Designing a minibinder against the methyltransferase GK2543

The site on GK2543, an uncharacterized methyltransferase from Geobacillus kaustophilus, poses a problem of mixed chemistry. Its helices display aromatic and aliphatic side chains close to acidic and basic ones, so a binder has to cover greasy surface without stranding charges away from water. The starting point is a 92-residue minibinder. All structures, contacts and effects on binding described here come from computation rather than experiment.

Target sequence: MGREFLDLFEQWAESYDRSVEGYDEQYRDVFAGYDRILSTVADKAGQVVLEFGVGTGNLTKKLLERGKQVYGIEPSAPMRKKAAEKLSGRAVILDGDFLQFPTPPEPIDTIASTYAFHHLTDAEKDEALAKYSQLLHPGGKIVFADTAFRDKEAFRQAIEEARARGFHDLADDLEREYYTTLDVLASLFSKHGFSASFAQQNAFVWVMEAVKQTT

Starting binder: MFFMRRNIFDADFELDLDDEELEELEEELEELAERELERRGVRNPTVIAEFKSGEDYRHPRTRRNEDFIEVSFVDPSGFSGSLFIRAKKRRR

Here is the predicted structure of the unmutated complex.
């Protein structure tokens, strides 16, 4: 019983080693202004927030500090545990993801997420936004912060620049995940009845505010 | 922090377990994972191993409703990872 699992954990741990080496340096520009970015999202949010990708609760804490009610969704059990500890139980953080989640028991004003939406394919982003449009009243909003690119040329250039700097983990991440362009995001928001604006925060991250329109 | 990248790994084999075997395995997997992570220099990981029923969960790699064990961790800096093991729980 133990040998199969030992080999498995060795493979997993080797994958982790590659992920950790040089991480802070490679991602410094991605996380530039991190605290301010979280504060911007928290300031833009309404009073009743559905937050996806809670992680260890950094945005959640800023929302709670602003007196907002938060329904948090996080698929990772140890992250939910750490978030609960950080927040001293002040928020209920439930298992789920962008597509499969417990419906909040009351109307929500805002759907918020930081550094997570790029995990969805464009088709999954489309599905998610359809669900969120159904949940939000007119005037309700989506407030996201995530890496995105002005256009395909900017995306290609970002990968090339990461490789030229020796930031191969960042470059691999940019190629493997489902980052997209502002026109794709704007088109998806518009398709589902949102009017969206985008404000660049650093070389990678944009804050996105999408307001559900009256039909 | 973890938000840019999650270390996700999917095992190539499937297990068939009863309730007692599953509880014992979850504990063993947590201990093995914690030990291996610490051996590789991860400080103070929080590790949880948990069976997930396909009745309630979709496997994050296959994107299908199926049974699995998830072994996941987060370290104090927010770096995280998950390992998925396909498993079936035998009925009584």
């Amino acid at each position: 019983m133990g040998r199969e699992f030992l080999d498995l954990f060795e493979q997993w741990a080797e994958s982790y080693d590659r992920s950790v080496e040089g991480y802070d340096e490679q991602y410094r520009d991605v996380f530039a202004g991190y605290d301010r970015i979280l504060s911007t999202v928290a300031d833009k949010a309404g009073q009743v927030v559905l937050e996806f990708g809670v992680g260890t609760g950094n945005l959640t804490k800023k929302l709670l500090e602003r007196g907002k009610q938060v329904y948090g969704i996080e698929p990772s059990a140890p992250m939910r545990k750490k978030a609960a500890e950080k927040l001293s139980g002040r928020a209920v953080i439930l298992d789920g993801d962008f597509l499969q989640f417990p419906t909040p028991p009351e109307p929500i004003d805002t759907i918020a997420s930081t550094y997570a939406f790029h995990h969805l394919t464009d088709a999954e982003k489309d599905e998610a936004l359809a669900k969120y449009s159904q949940l939000l009243h007119p005037g309700g909003k989506i407030v996201f912060a995530d890496t995105a690119f002005r256009d395909k040329e900017a995306f290609r250039q970002a990968i090339e620049e990461a490789r030229a700097r020796g930031f191969h983990d960042l470059a691999d991440d940019l190629e493997r995940e489902y980052y997209t362009t502002l026109d794709v995001l704007a088109s998806l928001f518009s398709k589902h009845g949102f009017s969206a604006s985008f404000a660049q925060q650093n070389a990678f991250v944009w804050v996105m505010e999408a307001v559900k329109q009256t039909t | 922090m973890f938000f840019m990248r999650r270390n996700i790994f999917d095992a190539d084999f499937e297990l068939d377990l009863d309730d007692e075997e599953l509880e014992e395995l979850e504990e063993e997997l947590e201990e093995l994972a914690e030990r291996e992570l610490e051996r590789r220099g991860v400080r103070n990981p929080t590790v949880i191993a948990e069976f997930k029923s396909g009745e309630d969960y979709r496997h994050p790699r296959t994107r299908r409703n199926e049974d699995f064990i998830e072994v996941s961790f987060v370290d104090p800096s927010g770096f995280s990872g998950s390992l998925f093991i396909r498993a079936k729980k035998r009925r009584r």

Each mutant is made from the parent, meaning the best design so far. Replaced residues always belong to the binder.

The first mutant combines Phe13 to Leu, Arg40 to Leu, Thr46 to Ser and Ser72 to Tyr. On the target, Phe13 touches Phe5 and Leu8, Arg40 touches Ala13 and pairs with Asp17, Thr46 meets Pro78 and Lys82, and Ser72 meets Pro78. Relative to the parent, the set seems to strongly disfavor complex formation in the model. No reliable bound arrangement emerges, so the damage cannot be traced to one replacement, and the parent stays.

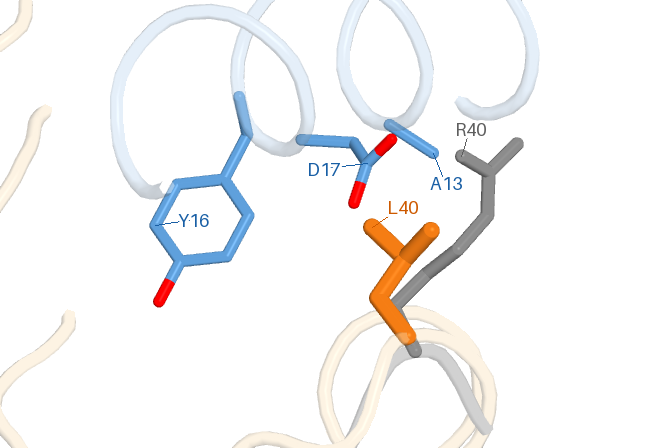
Arg40 to Leu, with the old side chain in gray, the new one in orange, and target Ala13, Tyr16 and Asp17 in blue. Each close-up shows one of several predicted models, with close polar atoms joined by dashes; only those that persist from model to model count as bonds in the text.

Next come Asn7 to Leu, Glu28 to Leu, Arg58 to Ser and Ser82 to Tyr. Strand residue Asn7 hydrogen-bonds to target Ser15, while the others only graze the target. In this mutant, the predicted bond with the target is about as strong as in the parent, which is retained. The binder shifts: Leu7 lies against target Ser15 and Tyr16, Ser58 hydrogen-bonds to target Asp97, and Tyr82 makes a backbone hydrogen bond with target Trp12. Lost polar links to target Asp95 and Glu124 may offset these gains.

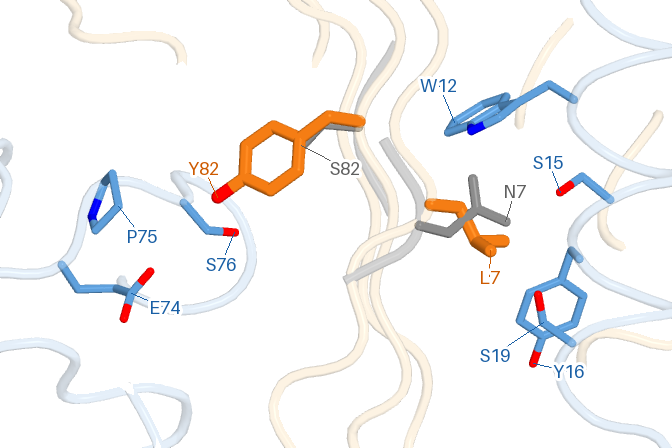
Asn7 to Leu and Ser82 to Tyr, with target Trp12, Ser15, Tyr16 and Ser76.

Another mutant carries Met4 to Val, Glu28 to Ser, Arg40 to Trp and Phe79 to Trp. Loop residue Met4 contacts target Val30, Phe31, His118 and Tyr179, and strand residue Phe79 covers target Tyr16 and Val20; Glu28 and Arg40 start as above. The way I read the prediction, this is a loss for binding, and the set is dropped. Val4 touches only target Met79, Trp79 meets target Val20 and Tyr23, and Trp40 reaches the target's aromatics but gives up Asp17. Losing that salt bridge or methionine's reach could be responsible.

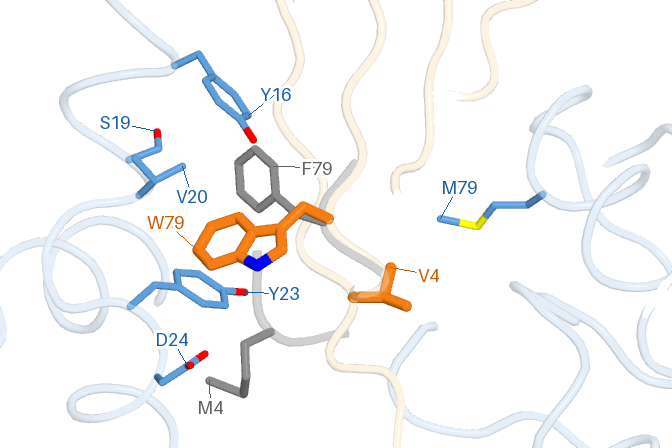
Met4 to Val and Phe79 to Trp, with target Tyr16, Val20, Tyr23 and Met79.

Glu36 to Leu and Glu38 to Arg in the binder's helix come with Val42 to Leu and Thr46 to Asp in the following loop. Glu36 touches target Phe9 and Ala13 near the like-charged Glu10, Glu38 has no lasting contact, Val42 touches target Tyr16, and Thr46 meets target Pro78 and Lys82. The computed consequence is that binding holds, and the parent stays. Leu36 rests on target Phe9 and Glu10, and Asp46 pairs with target Lys81. Both look favorable, but lost packing on target Phe5 and Leu8 may cancel the benefit.

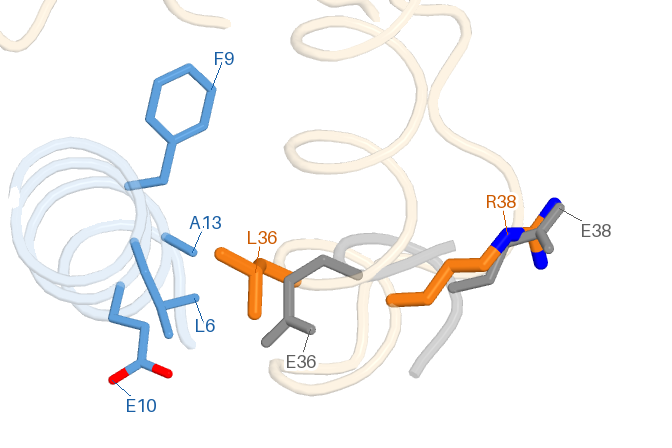
Glu36 to Leu and Glu38 to Arg, with target Leu6, Phe9, Glu10 and Ala13.

Thr46 to Asp also appears with Arg6 to Thr, Phe79 to Gln and Ile85 to Met. These three strand residues touch, respectively, target His119, target Tyr16 and Val20, and target Phe5 and Leu8. From what the model says, the combination likely diminishes binding, and it is discarded. Asp46 again pairs with target Lys81 and Met85 keeps isoleucine's partners, but Thr6 leaves the target and Gln79 retains only target Val20. The lost His119 contact is one possible cause, though nothing isolates it.

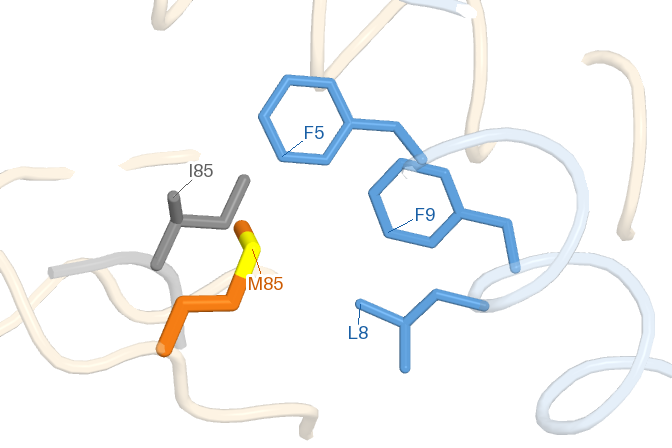
Ile85 to Met, with target Phe5, Leu8 and Phe9.

Arg63 to Gln is paired with Gly81 to Phe. Loop residue Arg63 forms a salt bridge with target Glu124, and strand residue Gly81 just brushes target Trp12. With both replacements, the complex is expected to form far less readily, so neither is kept. The model finds no dependable placement for the binder. A phenyl ring may not fit where glycine sits, although removing the charge could also matter.

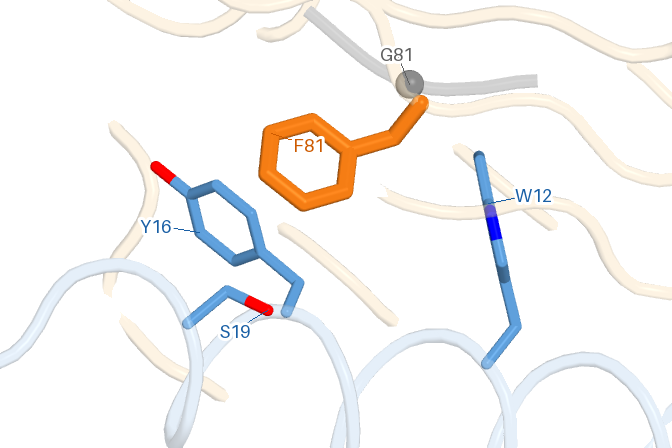
Gly81 to Phe, with target Trp12, Tyr16 and Ser19.

Val42 to Gln alone changes a loop residue resting on target Tyr16. Relative to the parent, it seems to slightly disfavor the modelled complex and is set aside. Gln42 hydrogen-bonds to that tyrosine, but such a bond may not repay the cost of taking an amide out of water.

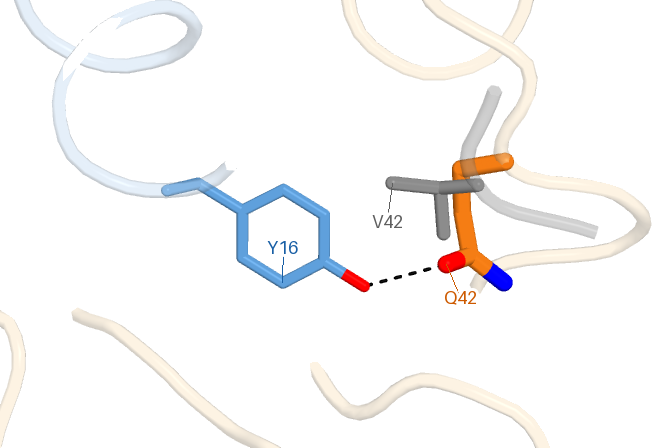
Val42 to Gln, with target Tyr16.

Thr46 to Ser and Ser82 to Glu alter a loop contact with target Pro78 and Lys82 and a glancing strand contact with target Trp12. In this mutant, the computed bond with the target is about as strong as in the parent, which stays. Ser46 hydrogen-bonds to target Lys81 and Glu82 remains marginal, suggesting that both positions tolerate other polar side chains.

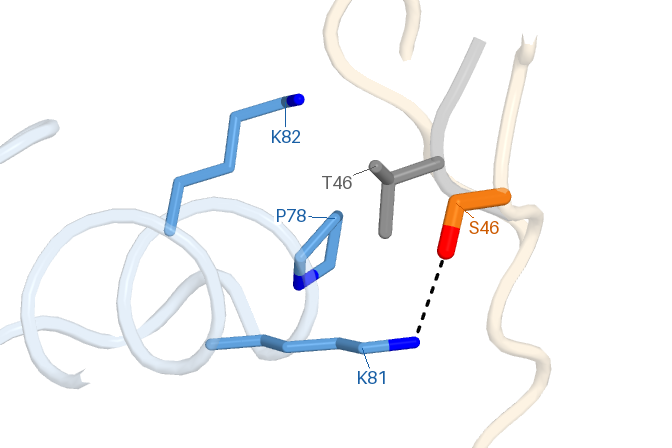
Thr46 to Ser, with target Pro78, Lys81 and Lys82.

Glu36 to Phe comes with Val42 to Leu. Glu36 lies on target Phe9 and Ala13 beside the acidic Glu10, and Val42 on target Tyr16. As I see the prediction, the pair is a slight gain for binding, and this mutant becomes the parent. Phe36 spreads over target Phe9, Trp12, Ala13 and Tyr16, whereas Leu42 hardly reaches Tyr16. Trading a repelled carboxylate for nonpolar surface is a plausible reason, though that replacement is not tested alone.

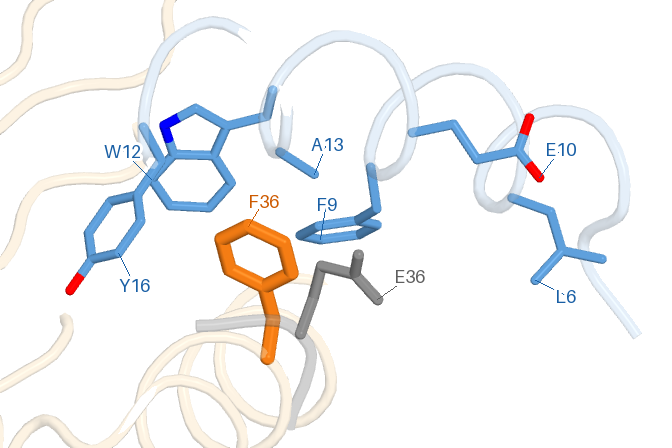
Glu36 to Phe, with target Phe9, Glu10, Trp12, Ala13 and Tyr16.

The next set is Phe2 to Tyr, Arg40 to Tyr, Arg63 to Lys and Pro76 to Asp. On the target, Phe2 touches Asp24, Arg40 and Arg63 pair with Asp17 and Glu124, and Pro76 skims Lys82. The predicted consequence is that binding holds, and the parent is unchanged. Tyr2 moves to target Phe31 and Tyr34, Tyr40 hydrogen-bonds to target Asp17, Lys63 keeps the salt bridge, and Asp76 forms one with target Lys82. Preserving the polar partners of both arginines may explain the tolerance.

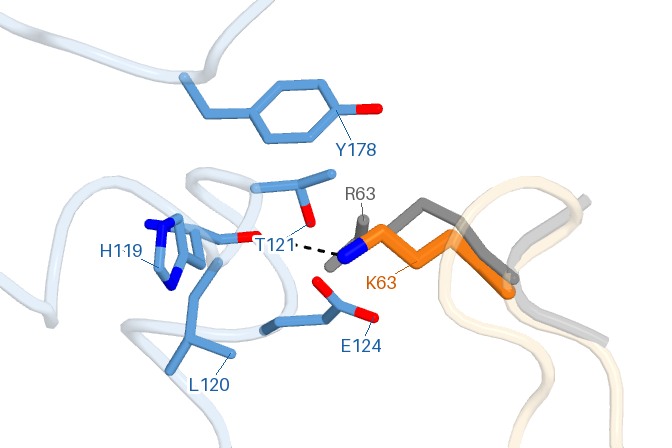
Arg63 to Lys, with target His119, Thr121, Glu124 and Tyr178.

Leu37 to Ile changes a helix residue lying against target Trp12 and Tyr16. From what the model says, it likely enhances binding, and it is carried forward. Ile37 itself makes no persistent target contact here, so its own contacts do not explain the result. Elsewhere, binder Ala11 gains target Leu8 and binder Val71 gains target Trp12, suggesting that the altered branching lets neighboring parts settle better.

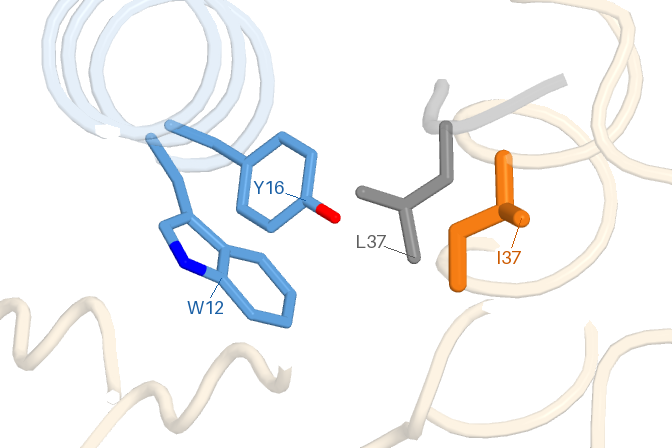
Leu37 to Ile, with target Trp12 and Tyr16.

Arg35 to Glu, Phe36 to Val, Thr46 to Glu and Phe79 to Gly are made together. Arg35 has no stable target partner, Phe36 now touches only target Phe9, Thr46 meets target Pro78 and Lys81, and Phe79 covers target Tyr16, Ser19, Val20 and Tyr23. With these replacements, the complex is predicted to form slightly more readily, and all four enter the parent. Glu35 stays clear of the target, Val36 touches target Phe9 and Glu10, and Gly79 makes almost no contact. Glu46 pairs with target Lys81, albeit near the target's Glu85, and binder Arg40 gains target Glu10. These salt bridges may compensate for the missing rings, but the credit cannot be divided.

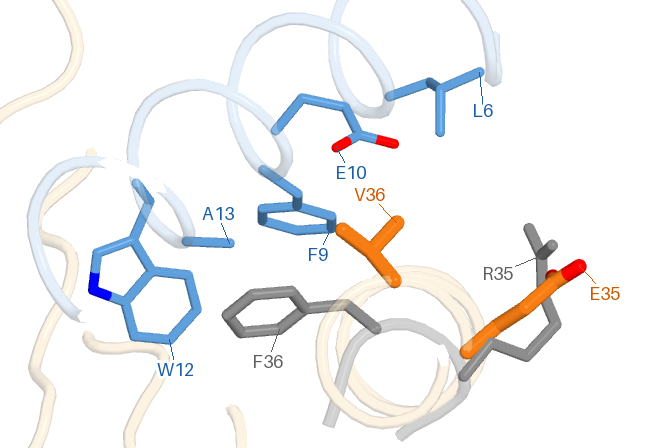
Phe36 to Val and Arg35 to Glu, with target Leu6, Phe9, Glu10 and Ala13.

Ala33 to Val enlarges a helix residue facing target Phe9. In this mutant, the modelled bond with the target is far weaker than in the parent, so alanine stays. Val33 touches target Phe9 and Trp12, but binder Leu32 loses target Phe5 and binder Val36 loses target Phe9. The extra methyl groups probably disturb a closely fitted helix.

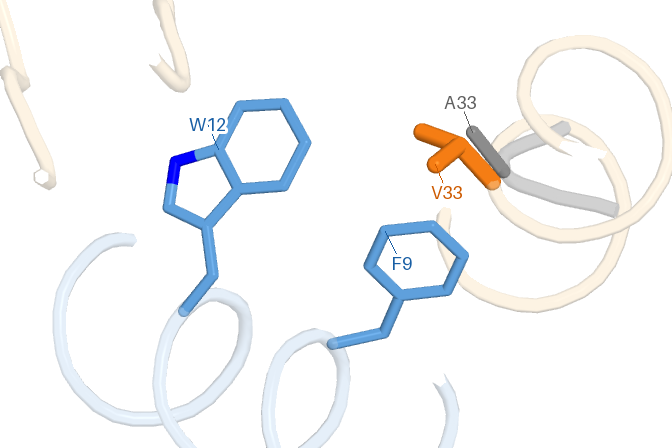
Ala33 to Val, with target Phe9 and Trp12.

Ala11 to Trp replaces a loop residue resting on target Leu8. The way I read the model, this is a loss for binding, and it is not kept. Trp11 touches target Glu4 as well as Leu8, but binder Phe13 loses that leucine, and binder Leu15 and Leu32 lose target Phe5. The bulky indole seems to make its contacts at its neighbors' expense.

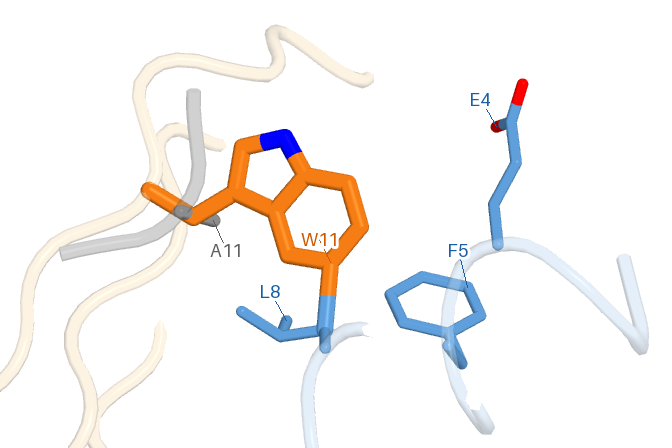
Ala11 to Trp, with target Glu4, Phe5 and Leu8.

Phe73 to Ser and Leu83 to Trp change two strand residues. Phe73 lies against target Trp12 and Tyr16, and Leu83 against target Leu8, Phe9 and Trp12. The computed consequence is that binding worsens greatly, and the parent stands. No trustworthy complex is obtained. Removing one ring may leave a cavity and adding another may crowd the interface, but the effects cannot be separated.

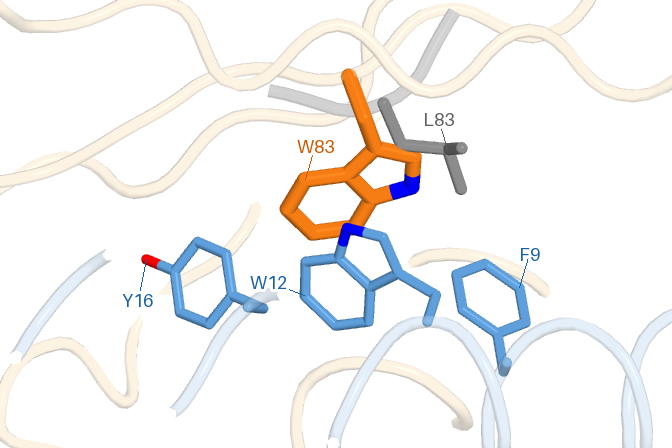
Leu83 to Trp, with target Phe9, Trp12 and Tyr16.

Phe9 to Met, in the binder's first strand, comes with the reversion Leu42 to Val. Binder Phe9 touches target Leu8, Gln11, Trp12 and Ser15, while Leu42 has no regular partner. From what the model says, the pair likely has little effect on binding, and it is not adopted. Met9 keeps target Gln11 and Trp12, and Val42 grazes target Tyr16. A flexible nonpolar chain apparently can stand in for this ring.

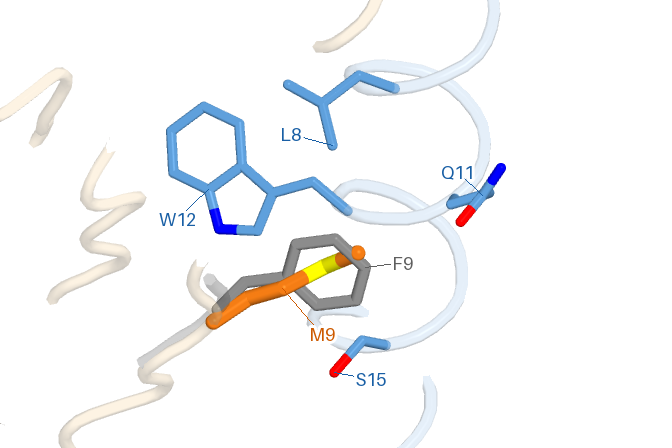
Binder Phe9 to Met, with target Leu8, Gln11, Trp12 and Ser15.

Val71 to Met lengthens a strand residue that touches target Trp12. If the binder takes this replacement, its complex is expected to form far less readily, so valine remains. Met71 contacts target Phe9 instead, the binder shifts, and binder Met4 loses target Phe31 and Tyr115. The longer chain probably does not fit the space beside the tryptophan.

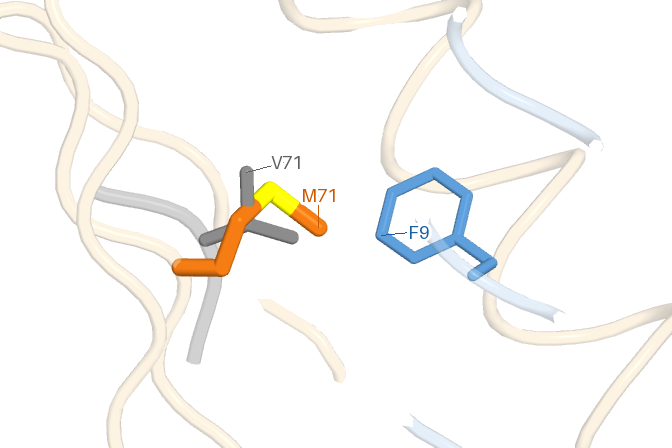
Val71 to Met, with target Phe9.

Glu55 to Thr alters a loop residue in faint contact with target Gln100. Relative to the parent, it seems to leave predicted complex formation unaffected, and the parent is kept. Thr55 is equally peripheral, which likely explains the indifference.

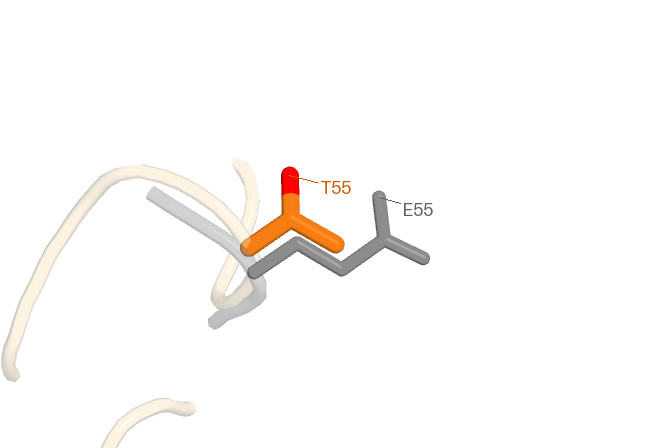
Glu55 to Thr, with no target residue near enough to be drawn.

The best design overall differs from the start by Arg35 to Glu, Glu36 to Val, Leu37 to Ile, Val42 to Leu, Thr46 to Glu and Phe79 to Gly. Its predicted binding is far better than that of the starting binder, with moderate confidence in the modelled interface.

Final binder: MFFMRRNIFDADFELDLDDEELEELEEELEELAEEVIERRGLRNPEVIAEFKSGEDYRHPRTRRNEDFIEVSFVDPSGGSGSLFIRAKKRRR

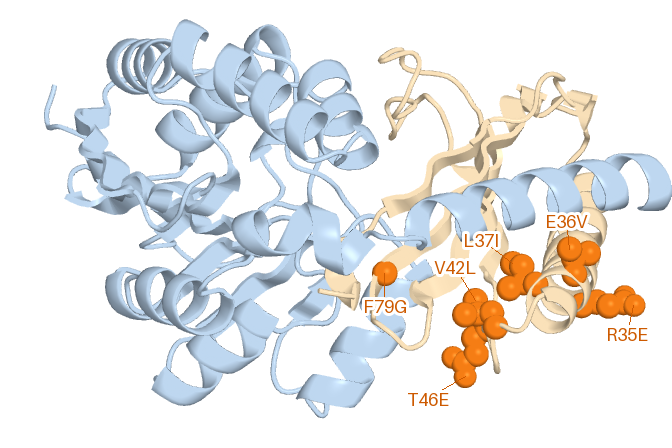
The whole final complex, with the target in pale blue, the binder in pale orange and the side chains that differ from the start as orange spheres.

The predictions favor a closely fitted nonpolar surface over target Phe5, Leu8, Phe9, Trp12 and Tyr16. The binder supplies it with Leu25, Leu29, Leu32, Ala33, Val36 and Ile37 from its helix, and Phe9, Ala11, Phe13, Leu15, Val71, Phe73, Leu83 and Ile85 from its strands and loops. Single replacements give the clearest preferences: alanine over valine at 33, alanine over tryptophan at 11, valine over methionine at 71, isoleucine over leucine at 37 and, slightly, valine over glutamine at 42. Combined replacements suggest, less firmly, a nonpolar residue at 36 and no need for a ring at 9 or 79.

Around this core, the predictions favor complementary polar groups: binder Arg39 and Arg40 toward target Glu10, Arg40 also toward target Asp17, Arg6 toward target His119, and a cation at 63 toward target Glu124. An acid at binder position 46 can pair with target Lys81, though that position, like 55 and 82, appears tolerant. The main thing to avoid is added bulk where the binder already fits closely, at 11, 33 and 71 and possibly at 81 and 83, since a larger side chain can gain a contact of its own while predicted binding as a whole declines.